Engineer: What are we looking at, and what is the starting point?

Analyst: The target is the flavoprotein alpha-component of sulfite reductase [NADPH] from Pseudoalteromonas, possibly a single domain of it. The enzyme uses electrons from NADPH to reduce sulfite. The binder is a nanobody, and both chains are numbered sequentially from their first residue.

Engineer: Here is the target sequence: MKNLSIIVGSQMGSAEYVAEQIQEALVEHDIHATVHEHPVLSEIKDNAWLICTSTHGAGELPDNIQSFASDLAEVAQLTHLTYAVIGLGDSSYDQFNQAAKELDQHLASKGAVKLVDRLEVDAQSEELPEDIALAWLPQLLAKL

Engineer: And here is the starting nanobody, our first parent sequence: EVQLVESGGGLVQAGGSLRLSCVASGITYGIYNVAWYRQPPGNERDWVATIYGDVKIYADSVKGRFTVSRDNAKNTLYLQMNSLEPEDTATYYCWDVDFRIWGQGTLVTVSS

Here is the predicted structure of the unmutated complex.
Amino acid sequence: MKNLSIIVGSQMGSAEYVAEQIQEALVEHDIHATVHEHPVLSEIKDNAWLICTSTHGAGELPDNIQSFASDLAEVAQLTHLTYAVIGLGDSSYDQFNQAAKELDQHLASKGAVKLVDRLEVDAQSEELPEDIALAWLPQLLAKL
Amino acid sequence: EVQLVESGGGLVQAGGSLRLSCVASGITYGIYNVAWYRQPPGNERDWVATIYGDVKIYADSVKGRFTVSRDNAKNTLYLQMNSLEPEDTATYYCWDVDFRIWGQGTLVTVSS
Repeated sequence: MKNLSIIVGSQMGSAEYVAEQIQEALVEHDIHATVHEHPVLSEIKDNAWLICTSTHGAGELPDNIQSFASDLAEVAQLTHLTYAVIGLGDSSYDQFNQAAKELDQHLASKGAVKLVDRLEVDAQSEELPEDIALAWLPQLLAKL
Repeated sequence: EVQLVESGGGLVQAGGSLRLSCVASGITYGIYNVAWYRQPPGNERDWVATIYGDVKIYADSVKGRFTVSRDNAKNTLYLQMNSLEPEDTATYYCWDVDFRIWGQGTLVTVSS
């Protein structure tokens, strides 16, 4: 059984719901996912991460993940880590998916290995965010 | 033995169109949720498009040019490829999401 930490950045609960739907779907594929709604870097034990975050305000991280991001900035290297990122945003704003983009860039700059390209979920889409994420999940599964 | 079979590949001029098909061979096997991948010569297999339930998603490089669809009556998944470019040259594979089975691939060559 493979283990995955889903790290959630959410202000209004949308990223939490997406993360829960993905966690549930991963059971069918023999992957145990732990959802971190209040992530503390030192407590995350898995070497495979899925970041699932919305963007708050004018491109800021949601409140619940700001401490995690600050701790992450202090880490020298993450060459042991594999990861993927789901960003929730709205393309009508200039700072579309900015929180997810910044976390993706930080992880890559510290040597973490990106498994698949970042998913950018757009509120302008006719499809529900969780349905888009579930349709994307096969791309991650092909790399695991 | 059950396997996925792609067809419809071939040689086409830039700007042309092709339609790829994906069917299951074997006993009573329905295919509903499929991801299309492509492998350019000498490169890794890249994701192209997915149909999952009624949801369709596309790689940026093909959005607006490629369309996935399902014909339930024929138990067939399609990838319609329009406005083809030389960069689309690759072996195209379908992948059944639910059973995690790859097809054998069909070669698409786009000449300039």

Analyst: All structures and binding outcomes we discuss are computed predictions, not measurements; whether any of these designs really binds is unknown.

Engineer: How does the starting design sit?

Analyst: Mostly against a helical, largely nonpolar stretch of the target. In CDR2, the binder's Tyr52, Val55 and Ile57 pack around target Leu134, Ala135 and Trp136. In CDR3, Trp95 covers Pro138, Leu141 and Ala142, Val97 touches Pro138, and the Arg100 side chain hydrogen-bonds to the backbone of Leu141. Framework Trp47 rests on Gln139.

Engineer: Take the mutant with Tyr52 to Met, Ile57 to Leu and Arg100 to Val. If these were the only differences from the parent sequence, would predicted binding remain the same?

Analyst: No, it is predicted to decrease sharply. The model no longer settles on a placement, so the old contacts of all three residues are in doubt. Valine's side chain cannot replace Arg100's hydrogen bond, which may contribute, but the three changes cannot be separated here. The parent stays.

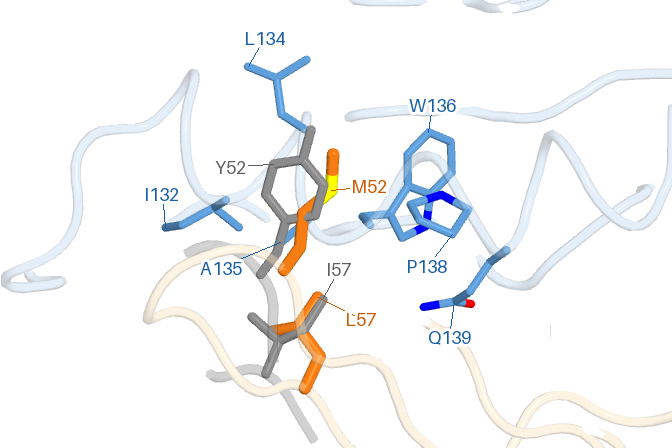
Close-up of Tyr52 to Met and Ile57 to Leu, old side chains gray and new ones orange, with target residues including Leu134, Ala135 and Trp136 in blue. Each close-up shows one of several predicted models, with close polar atoms joined by dashes; a bond that most other predictions lack is treated as absent in the text.

Engineer: Does the Ile57 to Pro mutant lose predicted affinity for the target?

Analyst: No, predicted affinity is about the same. Ile57 packs on target Ala135 and Trp136; Pro57 keeps only Ala135, while the binder's Thr50 now packs on Pro138. That new contact may offset the lost one. With no gain, the parent is unchanged.

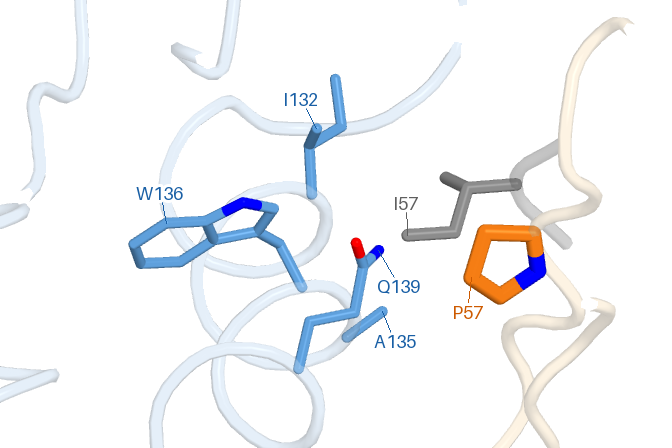
Close-up of Ile57 to Pro, with target residues Ile132, Ala135, Trp136 and Gln139.

Engineer: Does the binder bind better, by prediction, with Gly53 to Asn and Ile57 to Leu together?

Analyst: Yes, better. Leu57 packs on Ala135 and Trp136 just as Ile57 does, and residue 53 has no steady target contact before or after. The contacts therefore don't explain the gain, and neither change can claim it alone. Both carry forward into the new parent sequence.

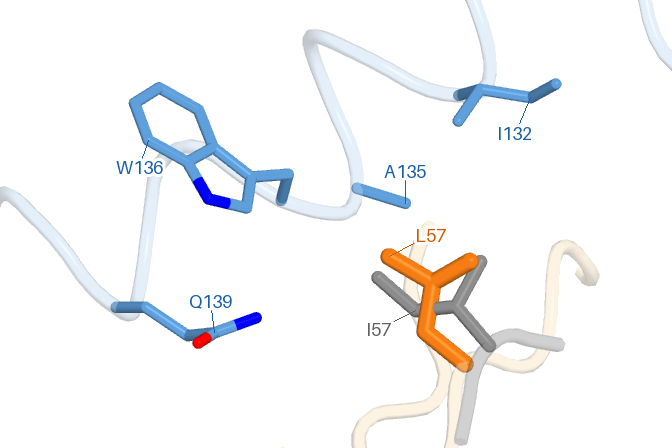
Close-up of Ile57 to Leu, with target residues Ile132, Ala135, Trp136 and Gln139.

Engineer: If Tyr52 to Asp were the only difference from this parent, would predicted binding hold?

Analyst: No, it is predicted to fall a long way. In the parent, Tyr52 packs on target Leu134, Ala135 and Pro138; with Asp52 the model finds no reliable placement. A small, charged side chain is probably a poor substitute for a large aromatic one on this nonpolar patch. The parent stays.

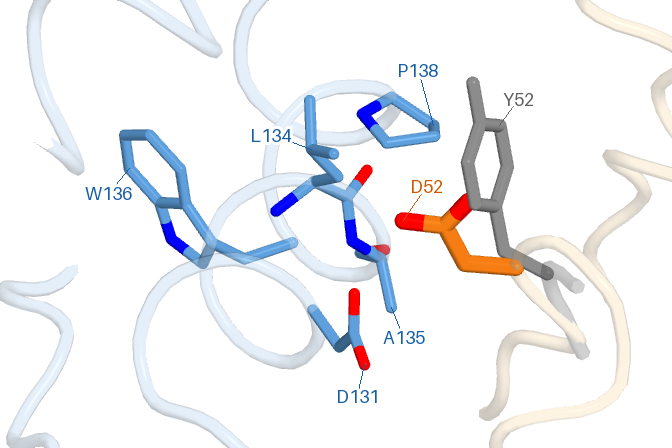
Close-up of Tyr52 to Asp, the mutant laid onto the earlier design's pose, with target residues including Leu134, Ala135 and Pro138.

Engineer: Does the mutant with Thr50 to Val and Tyr52 to Met lose predicted affinity?

Analyst: No, it is roughly preserved. Met52 keeps Ala135 but gives up Leu134 and Pro138. Val50 packs on Pro138, where Thr50 only grazes Ala135. The nonpolar contact from Val50 may compensate for what Met52 loses, though the pair is not separated. The parent remains as it was.

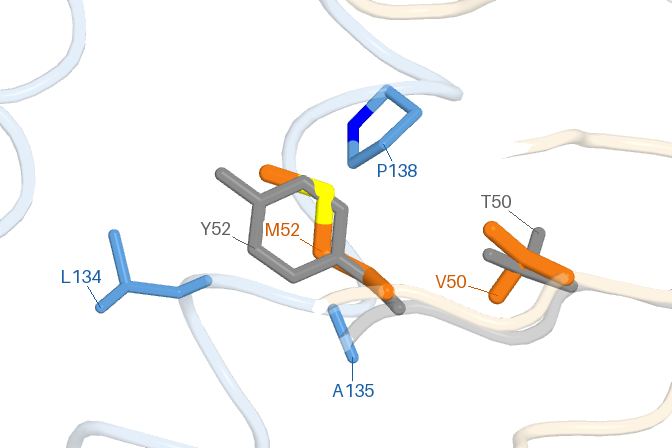
Close-up of Thr50 to Val and Tyr52 to Met, with target residues Leu134, Ala135 and Pro138.

Engineer: Does the binder do better with Tyr52 to Asp and Val55 to Tyr?

Analyst: No, it is predicted to be far worse. Val55 packs on target Glu127 and Ala135 in the parent, but here neither new residue has a dependable position. Asp52 alone already brings a large predicted loss, so this mutant cannot tell us what Tyr55 does. Neither change is kept.

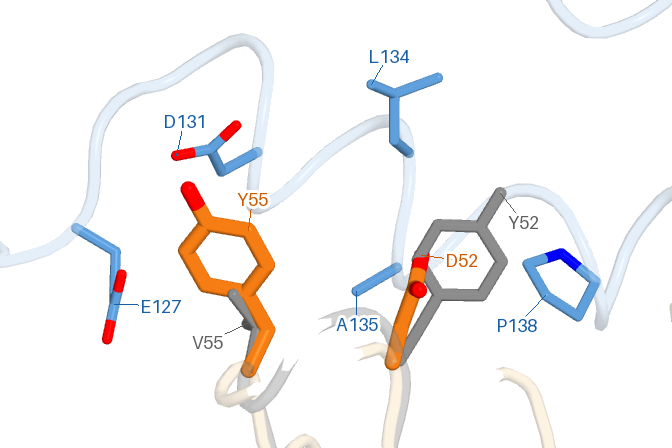
Close-up of Tyr52 to Asp and Val55 to Tyr, the mutant laid onto the earlier design's pose, with target residues including Glu127, Leu134 and Ala135.

Engineer: If Val97 to Met were the only difference from the parent sequence, would predicted binding remain the same?

Analyst: No, it is predicted to drop severely. Val97 packs on target Pro138, and with Met97 the model loses confidence in the whole arrangement. Methionine is nonpolar too, so polarity is not the problem; its greater length may not suit this pose. The parent keeps Val97.

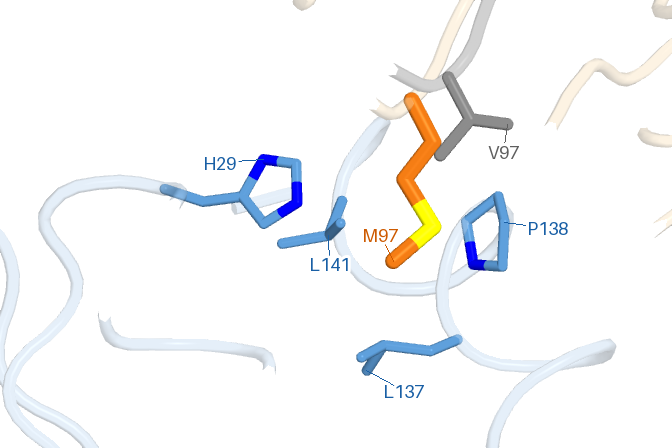
Close-up of Val97 to Met, with target residues His29, Leu137, Pro138 and Leu141.

Engineer: Does the mutant with Tyr52 to His and Val97 to Met lose predicted affinity?

Analyst: Yes, a great deal. Neither the Tyr52 packing nor the Val97 contact with Pro138 can be placed reliably any more. Met97 alone gives a similarly large predicted loss on this parent, so the effect of His52 stays unknown. Both changes are dropped.

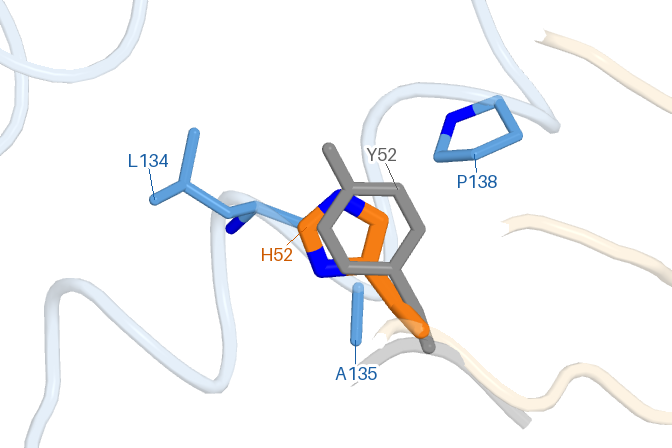
Close-up of Tyr52 to His, with target residues Leu134, Ala135 and Pro138.

Engineer: Does the binder bind better, by prediction, with Leu57 to Arg?

Analyst: No, far worse. Leu57 packs on Ala135 and Trp136, whereas Arg57 leaves the model without a trustworthy pose. Putting a positive charge where a nonpolar side chain packs is a likely reason. Leu57 stays in the parent.

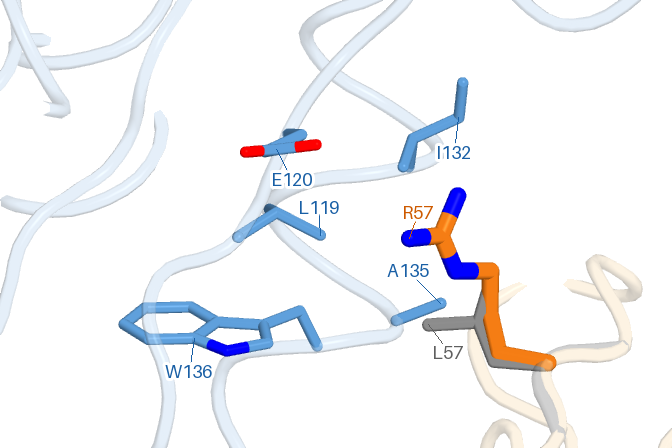
Close-up of Leu57 to Arg, the mutant laid onto the earlier design's pose, with target residues including Ile132, Ala135 and Trp136.

Engineer: If Asp54 to Ser, Trp95 to Arg and Arg100 to Asn were the only differences, would predicted binding remain the same?

Analyst: No, it is predicted to increase greatly. The pose shifts. Trp95's packing on Pro138, Leu141 and Ala142 gives way to an Arg95 hydrogen bond with target His29. Asn100 packs on His29 instead of bonding to Leu141's backbone, and Ser54 hydrogen-bonds to Glu127.

Engineer: Does anything else move?

Analyst: Tyr52 leaves Pro138, while the binder's Ala35 and Tyr37 pack there, and Tyr37's side chain also hydrogen-bonds to that residue's backbone. The new polar contacts may favor this pose, but credit belongs to the three changes jointly. All three enter the new parent sequence.

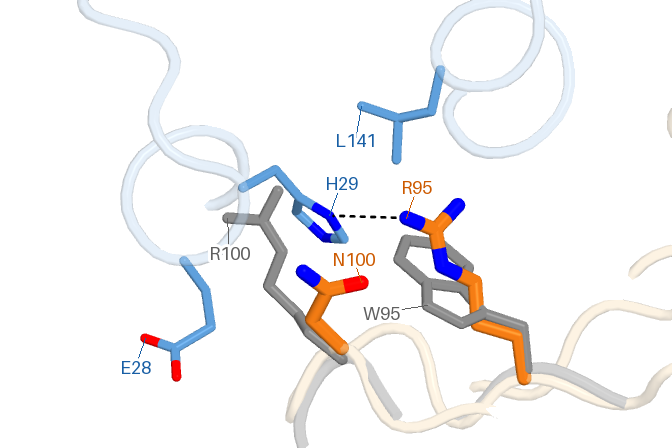
Close-up of Trp95 to Arg and Arg100 to Asn, the old binder laid onto the new pose, with target residues Glu28, His29 and Leu141.

Engineer: Does the mutant with Tyr52 to Phe and Phe99 to Leu lose predicted affinity?

Analyst: Yes, much of it. Yet Phe52 still packs on Asp131, Leu134 and Ala135, as Tyr52 does in this parent, and Val55 gains Ile132. Phe99 only brushes Glu28, and Leu99 has no steady contact. These contacts don't account for so large a loss, nor show which change matters. The parent stands.

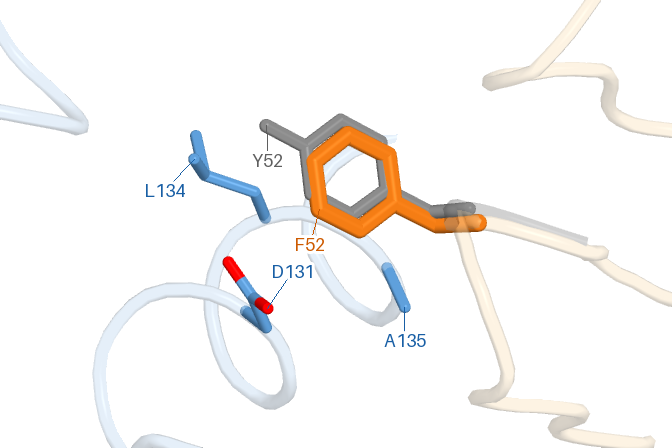
Close-up of Tyr52 to Phe, with target residues Asp131, Leu134 and Ala135.

Engineer: Does the binder do better with Tyr52 to Gln, Leu57 to Tyr and Phe99 to Leu?

Analyst: No, it is predicted to be far worse. None of the three new residues has a reliable position. Gln52 lacks the aromatic ring that packs on Leu134 and Ala135, which may hurt, but the changes come together and none can be singled out. The parent is unchanged.

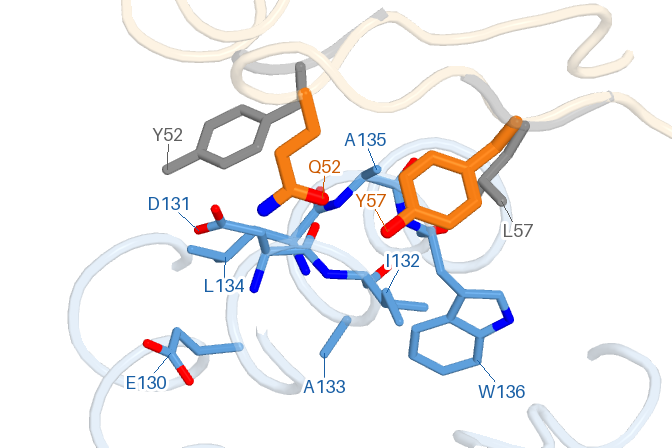
Close-up of Tyr52 to Gln and Leu57 to Tyr, the mutant laid onto the earlier design's pose, with target residues including Asp131, Leu134, Ala135 and Trp136.

Engineer: If Tyr52 to Arg, Leu57 to Arg and Val97 to Ile were the only differences, would predicted binding hold?

Analyst: No, it is predicted to decrease greatly. The parent's CDR2 packing becomes uncertain, as do Val97's contact with Pro138 and its backbone hydrogen bond to His29. Arg57 alone gives a large predicted loss in the earlier parent, so its charge may be part of the trouble here; Arg52 and Ile97 remain unresolved. Nothing carries forward.

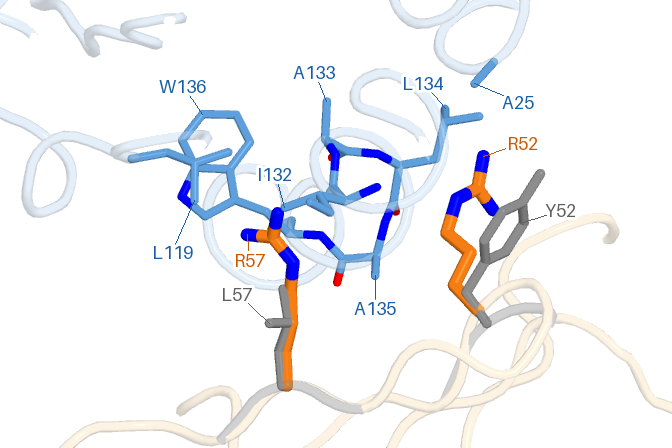
Close-up of Tyr52 to Arg and Leu57 to Arg, the mutant laid onto the earlier design's pose, with target residues including Leu134, Ala135 and Trp136.

Engineer: Does the mutant with Tyr52 to Asn, Arg95 to Leu and Val97 to Tyr lose predicted affinity?

Analyst: Yes, heavily. The pose shifts: Asn52 reaches only Ala135, Leu95 has no steady contact, and Tyr97 keeps Pro138 but not the backbone bond to His29. Ala35 and Tyr37 also lose Pro138. Leucine's side chain cannot make Arg95's hydrogen bond, a plausible part of the loss, though the changes are not separated. The parent stays.

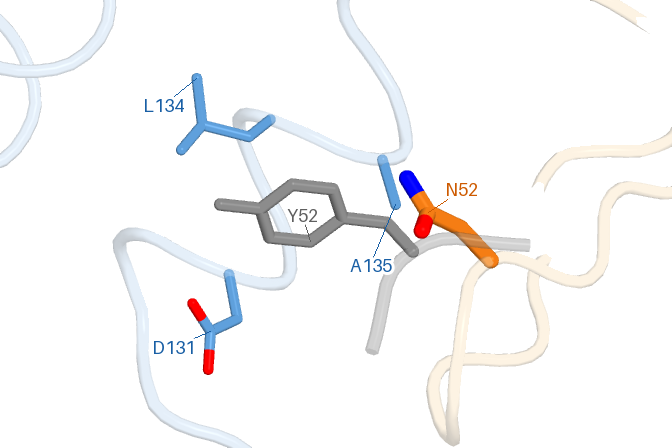
Close-up of Tyr52 to Asn, with target residues Asp131, Leu134 and Ala135.

Engineer: Does the binder bind better, by prediction, with Ala35 to Val, Val55 to Lys and Arg95 to Tyr?

Analyst: No, far worse. Ala35's packing on Pro138, Val55's on Glu127, Asp131 and Ala135, and Arg95's bond to His29 all become uncertain. Lys55 might be expected to suit the two acidic residues, so simple charge attraction does not explain this result. The responsible change is unclear, and the parent is retained.

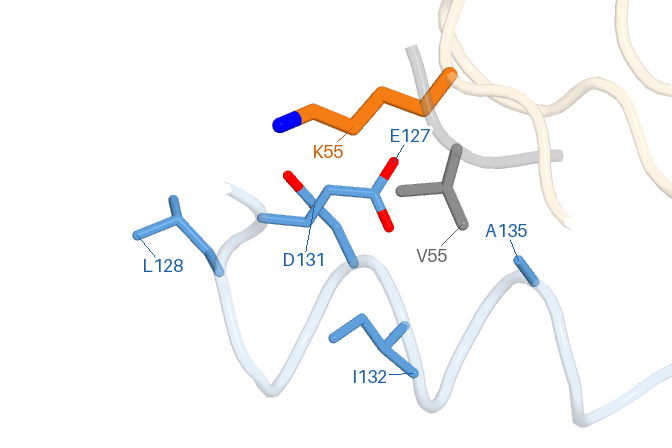
Close-up of Val55 to Lys, with target residues including Glu127, Asp131 and Ala135.

Engineer: If Leu57 to Arg, Val97 to Ile and Asp98 to Ser were the only differences, would predicted binding remain the same?

Analyst: No, a large decrease is predicted, again without a dependable pose. Asp98 only skims Glu28 in the parent, whereas Leu57 and Val97 make firmer contacts. Arg57's charge against the nonpolar patch is a reasonable suspect, but Ile97 and Ser98 are not tested apart from it. All three are set aside.

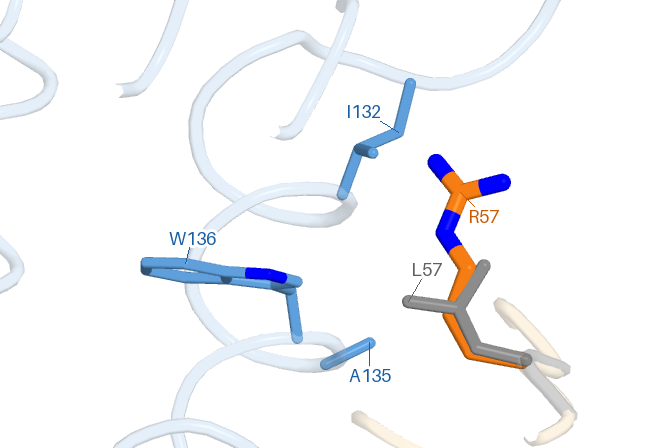
Close-up of Leu57 to Arg, the mutant laid onto the earlier design's pose, with target residues Ile132, Ala135 and Trp136.

Engineer: Does Val97 to Met, on its own in the current parent, lose predicted affinity?

Analyst: No, it gains. Met97 keeps both the packing on Pro138 and the backbone hydrogen bond to His29, so the listed contacts don't explain the improvement. The same change fails before the pose shift, so the newer pose may accommodate the longer side chain better. Met97 joins the parent sequence.

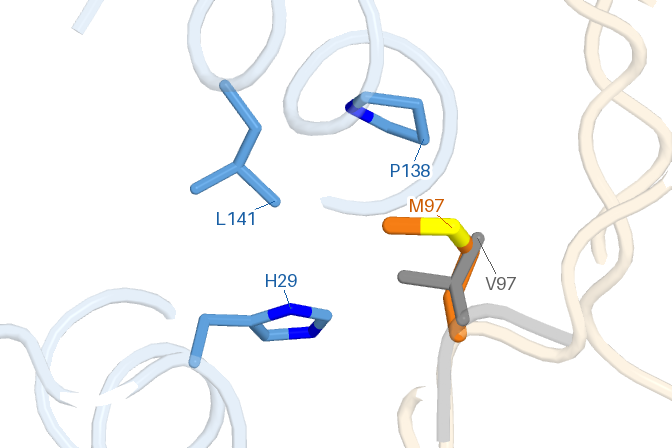
Close-up of Val97 to Met, with target residues His29, Pro138 and Leu141.

Engineer: Which design is the overall best?

Analyst: This last mutant, predicted to bind far better than the starting design. It carries Gly53 to Asn, Asp54 to Ser, Ile57 to Leu, Trp95 to Arg, Val97 to Met and Arg100 to Asn.

Engineer: Its full sequence is: EVQLVESGGGLVQAGGSLRLSCVASGITYGIYNVAWYRQPPGNERDWVATIYNSVKLYADSVKGRFTVSRDNAKNTLYLQMNSLEPEDTATYYCRDMDFNIWGQGTLVTVSS

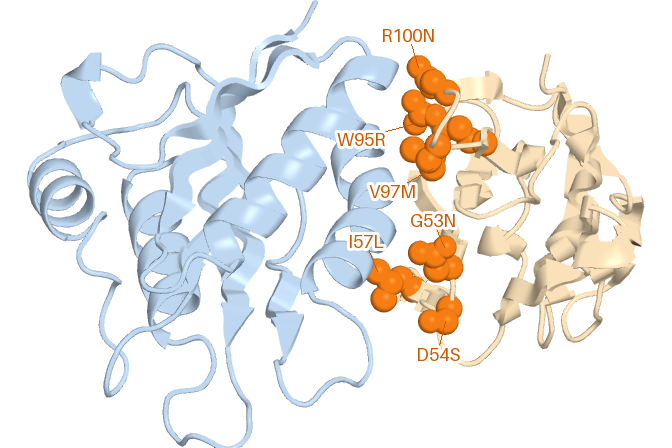
The whole final complex, target pale blue and binder pale orange, with the side chains that differ from the start as orange spheres.

Engineer: So what does this target want from a binder?

Analyst: The predictions favor a nonpolar CDR2 surface against Leu134, Ala135 and Trp136. At position 57, leucine or isoleucine fits, proline is tolerated, and arginine is best avoided. At 52, tyrosine is the safest choice: aspartate fails alone, methionine holds up only alongside Val50, and the other replacements fail in combinations that leave their own effects open. Val55 is worth keeping, though its replacements are never tested alone.

Engineer: And around His29 and Pro138?

Analyst: There they favor polar side chains at 95 and 100, where Arg95 and Asn100 both hydrogen-bond to His29, with Ser54 reaching Glu127. Those three arrive together, so their separate values are unknown. Small Ala35 and aromatic Tyr37 pack on Pro138. Position 97 wants a nonpolar side chain there, but whether methionine helps depends on the pose. In the framework, Asp46 forms a salt bridge with Lys143, while Asp60 sits near the like-charged Asp117, a possible weak spot that no mutant here tests.